# A nanobody against a bacterial anti-sigma factor antagonist

A tyrosine sits on a helix of our target, a bacterial anti-sigma factor antagonist, and two loops of a nanobody meet at its ring. Beside it runs a β-strand, and several glutamates border the site.

The target sequence is: MREFEINLEPLSPEVTLIHVAGWLDAHTFEYMEQTVNNLFAEGKSRLAIDLSQVEYISSAGAGVFIGSLATAHEKGGNIVLMNPTEPVKEVFDMLGLSQVFTFAQTKPAALTALKAAK

The starting nanobody is: QVQLVESGGGSVQAGGSLRLSCAASGQFSLVLSMGWFRQAPGKEREGVAALNRIPTDTYYADSVKGRFTVSLDNAKNTVYLQMNSLKPEDTALYYCAAQNSFRLKRFDEKKVDYWGQGTQVTVSA

The predicted pose of the binder on its target:
């Protein structure tokens, strides 16, 4: 089991990439939520979230993304998800979340999707 | 990027106190953890104290527990190290460090993204 980790990377002055690793569940979802809320408070509303190292996600973990997307939209930004593993994508599909998020496979694609949003 | 500037070092007699400051500037929103390392002459650099900004947790080396306190002033983007009951073995060059990462209960030197230039602390017997 990979240890839970969050890492922040600037993709541009306006766009922040959030790398998440390990399990995003009832024990860890609040760290993710607080990280995103702090970025919003500091004026960063255009976010890419790399899910390629997330091994497991619960309903509670997935729920963070809906609230965060709504807040990003309120602030004129957006959230793009990157490279979820197959199990993680299945959870998003089962919860009806796959049609509300844009997915990207590369940093340039994520940047393009985030720059197009208002 | 993030720039870190330490201040507050100096000389003090054993039993005394000093407060170090580390002001962060630049893209502070990228910083998830901050802390202090020290290097005494002829020794390897070691971790002293650290905190995560999100959530705020603190970590201390065993040698400083109960004597040192790390804290953060978010309004000033400044981390502090309050050093009490200082001992001659605390004499070292103290470095501020910052990471773009959050790990539960860890502040790993190999993961430091930004370093300050250091401030000297000298404790005389």

We number residues sequentially along each chain, without an antibody numbering scheme. All structures and effects here are model predictions, and none has been tested experimentally.

That tyrosine is the target's Tyr31, contacted by the binder's CDR2 and CDR3. CDR3 also pairs its backbone with the strand at the target's Ile6 and Leu8, while CDR1 reaches from that strand to Glu42. Each candidate carries one mutation and is compared with the parent sequence, meaning the best design so far.

## The strand pairing and the neighboring helix

We begin in CDR3, where predicted affinity for the target improves after S101T. The binder's serine rests against the target's Asn7, whereas threonine hydrogen-bonds to it and also contacts Glu5. Threonine keeps a hydroxyl, adds a methyl group and favors extended backbones, which plausibly suits a loop lying along a strand. S101T joins the parent sequence.

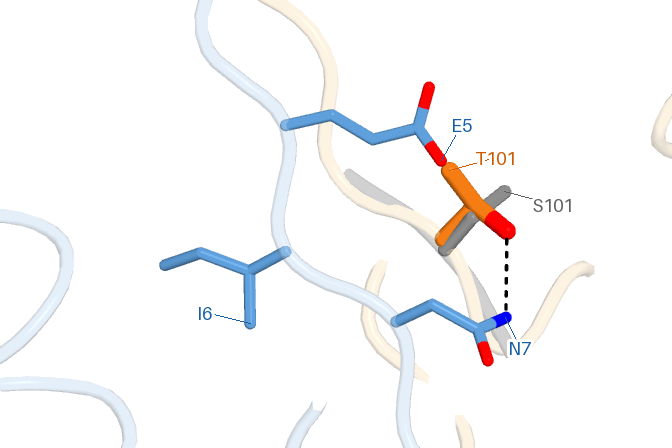
S101T beside the target's Glu5, Ile6 and Asn7, with the old side chain in gray, the new one in orange and target residues in blue. These views use one predicted model apiece and draw its polar contacts as dashes; only those that persist from model to model count as bonds in the text.

If we introduce N100Y next door, what we see in the model is looser binding. The binder's Asn100 pairs backbone to backbone with the target's Leu8 and makes a further hydrogen bond to that backbone. Tyrosine keeps only the pairing. The binder's Lys111 gains a salt bridge with the target's Glu5, but the ring may be too bulky here, and Asn100 stays.

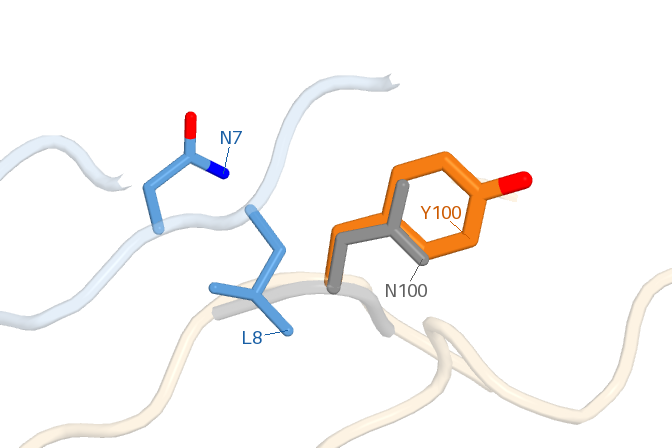
N100Y with the target's Asn7 and Leu8.

In CDR2, I54L likely makes the binder neither tighter nor looser than the parent sequence. Both side chains lie against Gln34 and Asn38 on the target's helix. They have the same size and differ only in branching, to which this surface seems indifferent. We keep Ile54.

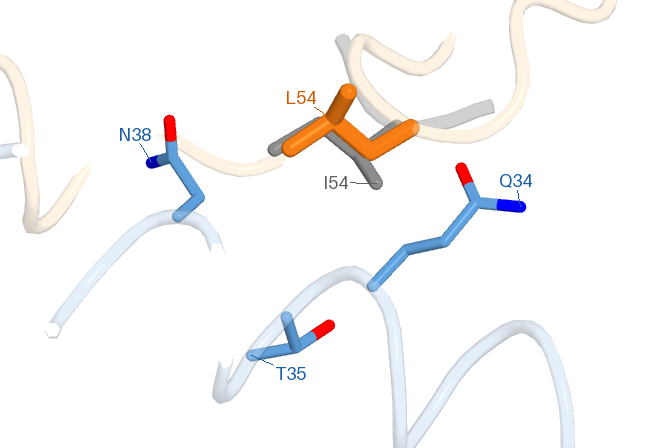
I54L with the target's Gln34, Thr35 and Asn38.

One would expect the F102N candidate to bind about as tightly as the parent sequence. The binder's Phe102 nestles among the target's Phe4, Ile6 and Tyr31 and pairs with the Ile6 backbone. Asparagine gives up the packing, keeps the pairing and adds a hydrogen bond to that backbone. Other contacts shift too, with CDR1 gaining some and CDR2 losing some, so the changes may offset each other. Phe102 remains.

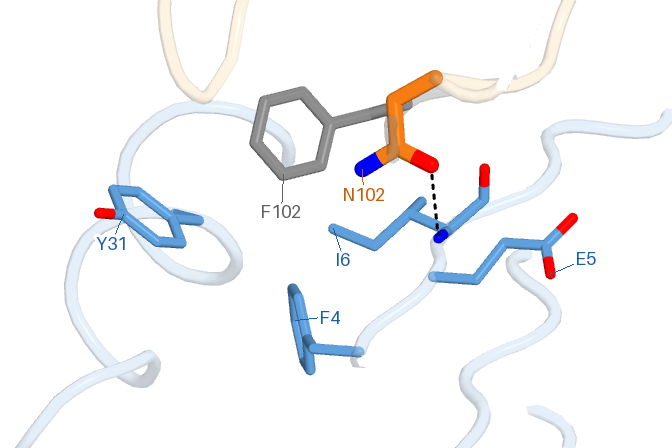
F102N with the target's Phe4, Glu5, Ile6 and Tyr31.

Predicted affinity after N100M is reduced. Methionine keeps the pairing with the target's Leu8, leans on that residue and makes a backbone hydrogen bond to Asn7, while asparagine's extra bond disappears. As with tyrosine, a larger side chain seems poorly suited to this spot, and we set it aside.

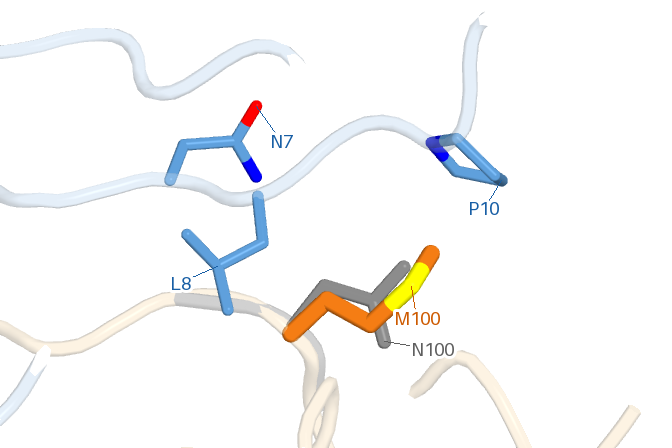
N100M with the target's Asn7, Leu8 and Pro10.

## The helix end and the strand beside it

If we introduce S29R in CDR1, the model gives us looser binding. The binder's serine touches the target's Glu42 and bonds to it through its backbone. Arginine loses that bond and lies against both Glu42 and Lys44, bringing two positive charges together. Salt bridges from the binder's Arg53 to Glu42 and Arg103 to Glu5 also go, although Lys111 gains one with Glu5. Repulsion from the target's Lys44 probably contributes, and Ser29 stays.

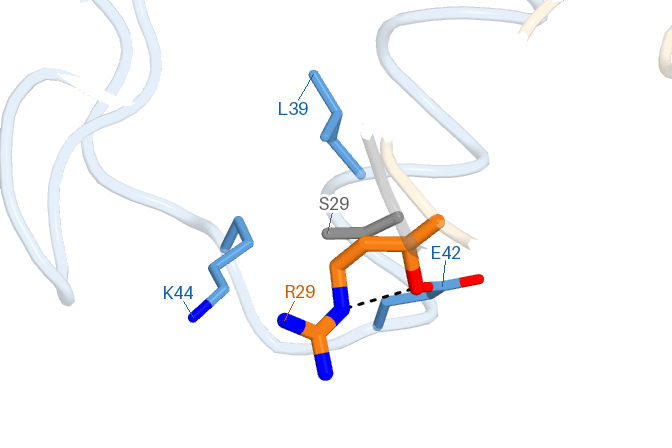
S29R with the target's Leu39, Glu42 and Lys44.

T101N likely makes a looser binder than the parent sequence. Threonine contacts the target's Glu5 and hydrogen-bonds to Asn7. Asparagine touches and bonds to both, and bonds to the Ile6 backbone as well. The contacts do not explain the loss, though polar groups must shed water to bind, so extra hydrogen bonds need not pay. We keep Thr101.

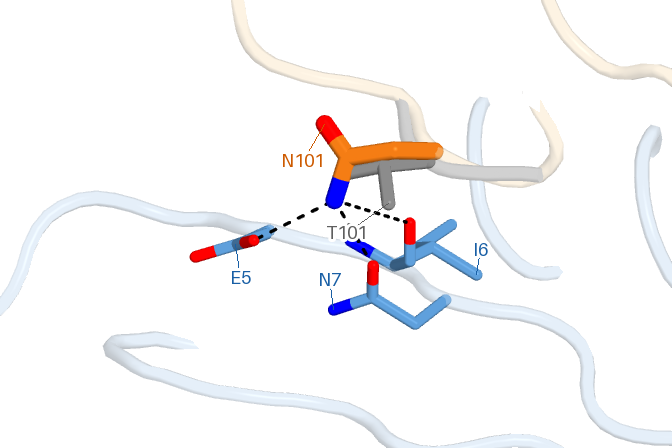
T101N with the target's Glu5, Ile6 and Asn7.

One would expect the F102V candidate to bind far more weakly than the parent sequence. Valine keeps the backbone pairing and touches the target's Ile6 and Tyr31, but no longer reaches Phe4. The binder's Asn100 also loses its extra bond to Leu8, despite new polar contacts elsewhere. Asparagine does without the ring at no predicted cost, so lost packing is an incomplete explanation. Perhaps valine's branching next to the backbone strains the loop. Phe102 stays.

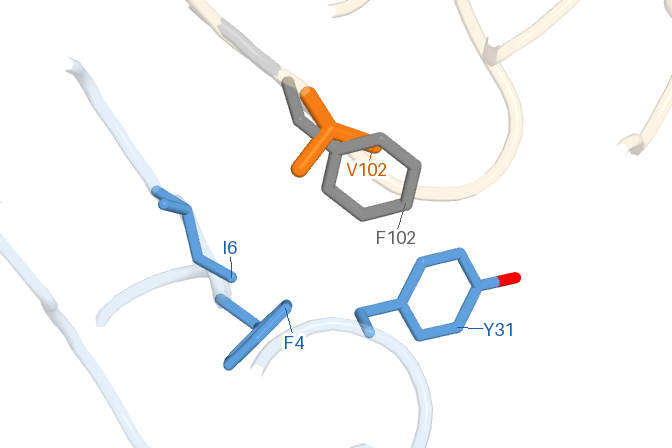
F102V with the target's Phe4, Ile6 and Tyr31.

Predicted affinity after S29Y is greatly improved. Where the binder's serine touches only the target's Glu42, tyrosine spreads across Leu39, Glu42 and Lys44. A neutral ring can cover the hydrocarbon stems of glutamate and lysine without repelling either, which probably outweighs losing serine's backbone bond and the salt bridge from the binder's Arg53 to Glu42. The parent sequence now carries S101T and S29Y.

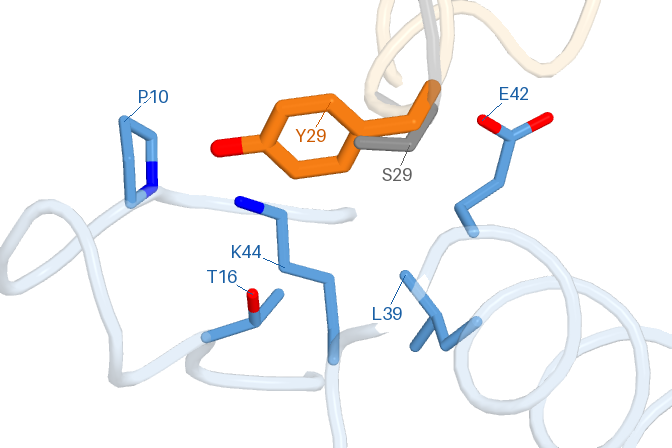
S29Y with the target's Pro10, Thr16, Leu39, Glu42 and Lys44.

If we introduce T101L, what we see is steady predicted binding. Leucine gives up threonine's hydrogen bond to the target's Asn7 but lies against both Asn7 and Glu5. That bond is apparently replaceable by nonpolar contact. With nothing gained, Thr101 stays.

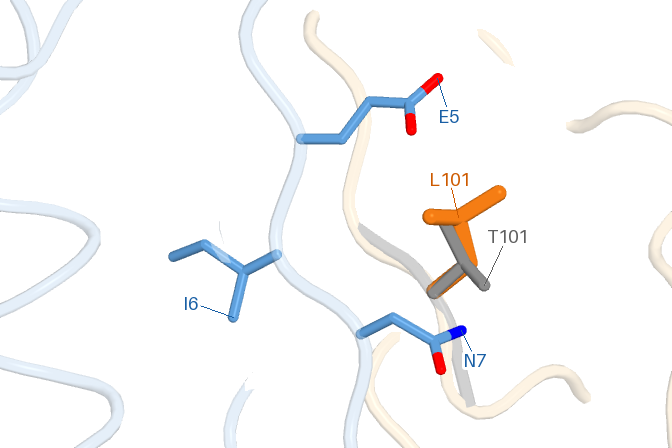
T101L with the target's Glu5, Ile6 and Asn7.

L30Y likely leaves us with a looser binder than the parent sequence. Leucine and tyrosine at this CDR1 position both contact the target's Leu8 and Pro10, so the contacts offer no clear reason. The larger, more rigid side chain may fit this nonpolar patch less comfortably. We retain Leu30.

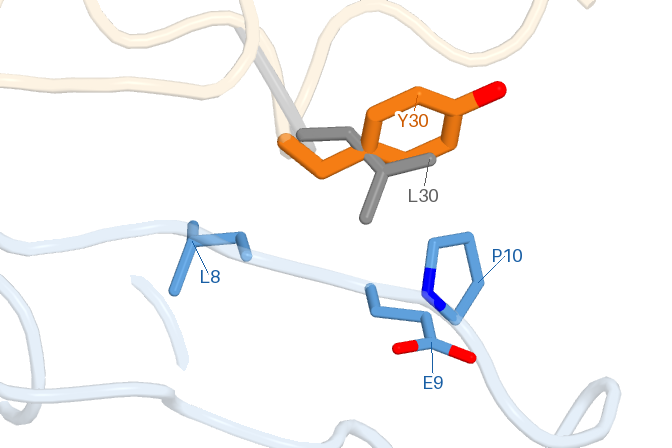
L30Y with the target's Leu8, Glu9 and Pro10.

One would expect the F102D candidate to bind far more weakly than the parent sequence. The model cannot place it on the target with confidence, so we have no new contacts to read. Aspartate would put a negative charge where phenylalanine meets the target's Phe4, Ile6 and Tyr31, near Glu5. Since neutral asparagine is tolerated, charge is the likely problem. Phe102 is kept.

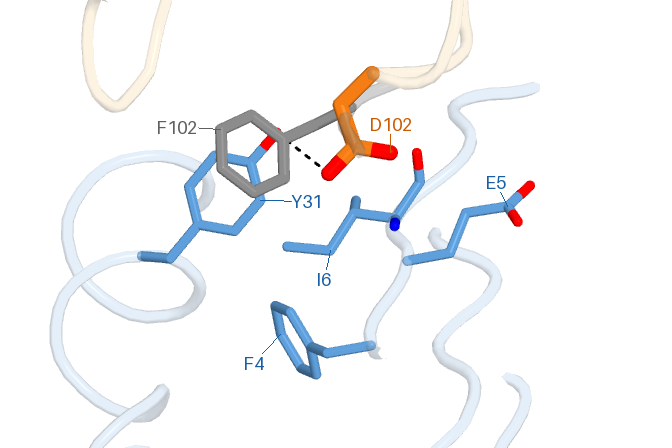
F102D with the target's Phe4, Glu5, Ile6 and Tyr31.

## Around Tyr31 and across the site

Predicted affinity after P55L in CDR2 is improved. Leucine contacts the target's Tyr31 and Gln34 just as proline does, but its neighbors rearrange. The binder's Ile54 moves its contact from Asn38 to Tyr31, Asp57 hydrogen-bonds to Tyr31, and the Arg53 backbone bonds to Asn38. Removing proline's constraint may let the loop settle around the tyrosine. P55L joins S101T and S29Y in the parent sequence.

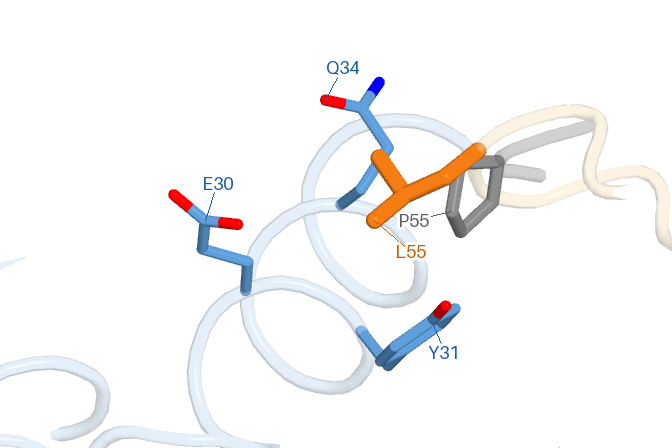
P55L with the target's Glu30, Tyr31 and Gln34.

If we introduce L32N in CDR1, the model shows much looser binding. The binder's leucine sits against the target's Ile6 and Leu8. Asparagine trades both contacts for a hydrogen bond to the Ile6 backbone. The pairing of the binder's Asn100 with Leu8 is lost too, as is the Arg53 bond to Asn38. This suggests that the leucine's hydrophobic contact helps hold the strand pairing in place, and Leu32 stays.

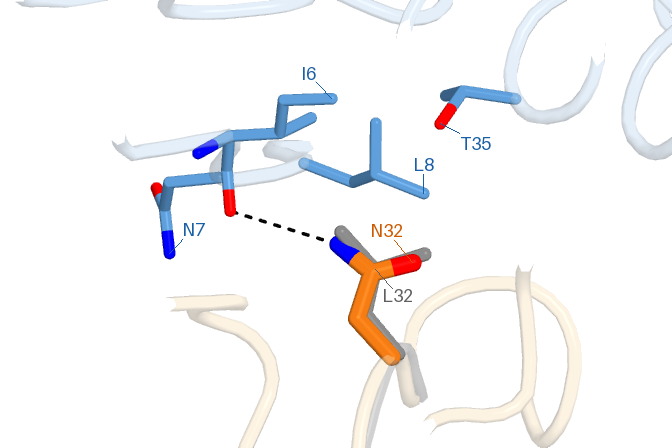
L32N with the target's Ile6, Asn7, Leu8 and Thr35.

N100S likely makes the binder neither tighter nor looser than the parent sequence. Serine keeps the pairing with the target's Leu8, loses asparagine's extra bond and gains a backbone bond to Asn7. Tyrosine and methionine lose that same extra bond and fare worse, so being small and polar seems to matter more than the bond itself. Asn100 remains.

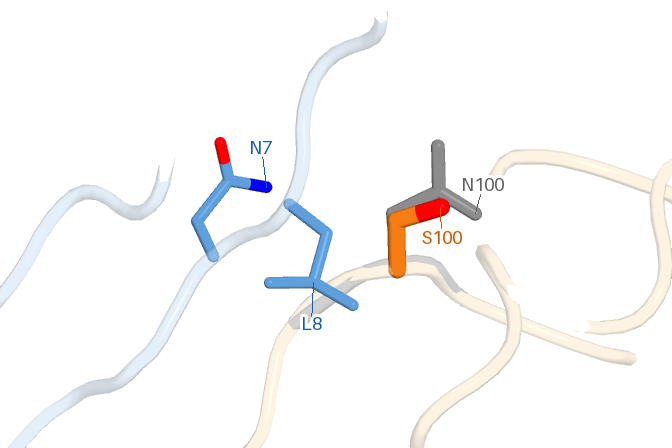
N100S with the target's Asn7 and Leu8.

One would expect the I54V candidate to bind about as tightly as the parent sequence. Valine is a carbon shorter than isoleucine, yet keeps the contacts with the target's Tyr31 and Gln34. Together with the leucine result, this suggests a position that accepts various aliphatic side chains. We keep Ile54.

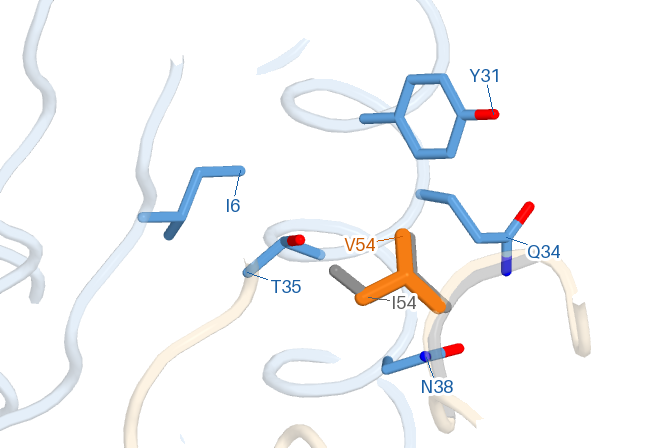
I54V with the target's Ile6, Tyr31, Gln34, Thr35 and Asn38.

Predicted affinity after Y29D is reduced. In the parent sequence, the binder's tyrosine covers the target's Glu42 and Lys44. Aspartate loses that coverage and puts a negative charge near Glu42. The binder's Arg53 regains its salt bridge there, but Ile54 slips off Tyr31 and Phe102 off Ile6. Either charge at position 29 appears to meet a like-charged neighbor, and Tyr29 stays.

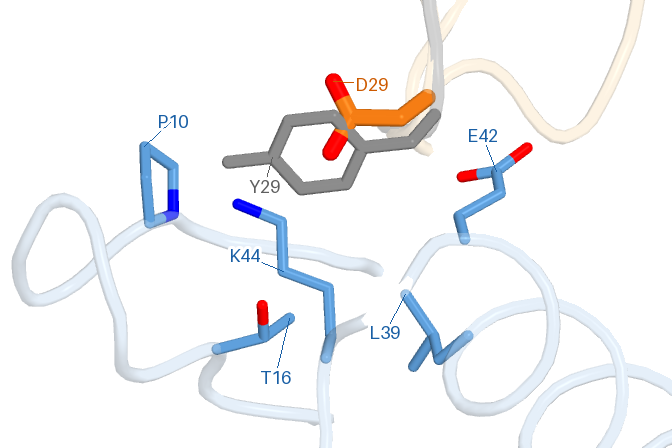
Y29D with the target's Pro10, Thr16, Leu39, Glu42 and Lys44.

If we introduce F102G, predicted binding holds steady. Glycine loses all the ring's contacts with the target's Phe4, Ile6 and Tyr31, but keeps the backbone pairing with Ile6. CDR2 shifts, with the binder's Asn52 taking over from Asp57 as the hydrogen-bond partner of Tyr31. Such rearrangement may compensate, although the contacts do not fully explain why glycine is tolerated and valine is not. Phe102 stays.

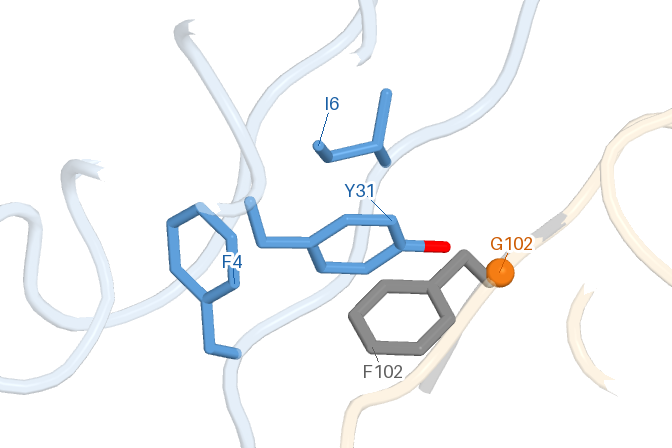
F102G with the target's Phe4, Ile6 and Tyr31.

## What this surface asks of a binder

The best design overall combines S29Y, P55L and S101T. It is predicted to bind far more tightly than the starting nanobody, and its interface is modelled with confidence.

Its sequence is: QVQLVESGGGSVQAGGSLRLSCAASGQFYLVLSMGWFRQAPGKEREGVAALNRILTDTYYADSVKGRFTVSLDNAKNTVYLQMNSLKPEDTALYYCAAQNTFRLKRFDEKKVDYWGQGTQVTVSA

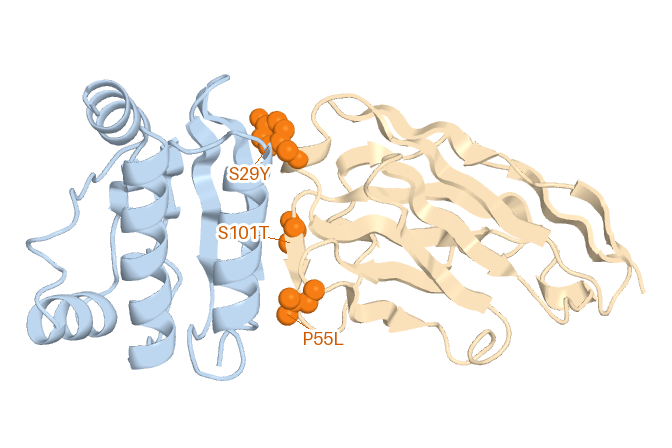
The whole final complex, with the target in pale blue, the binder in pale orange and the side chains that differ from the start as orange spheres.

The predictions favor a binder that pairs CDR3 positions 100 and 102 with the backbone of the target's Leu8 and Ile6. They prefer a small polar residue at 100, asparagine or serine, and threonine or leucine at 101. Position 102 accepts phenylalanine, asparagine or glycine. The binder's Arg103 and Arg106 form salt bridges with the target's Glu5 and Glu3, though no mutation tests their value.

In CDR1, the predictions favor leucines at 30 and 32 over the strand's nonpolar side chains, and a neutral tyrosine ring at 29 across the target's Glu42 and Lys44. In CDR2, they favor leucine over proline at 55 and allow isoleucine, leucine or valine at 54, with both positions facing the target's Tyr31 and Gln34.

They argue against either charge at the binder's position 29, tyrosine at 30, large side chains at 100 and asparagine at 101, and most strongly against asparagine at 32 and valine or aspartate at 102. On this surface, an added hydrogen bond or salt bridge is no guarantee of tighter predicted binding.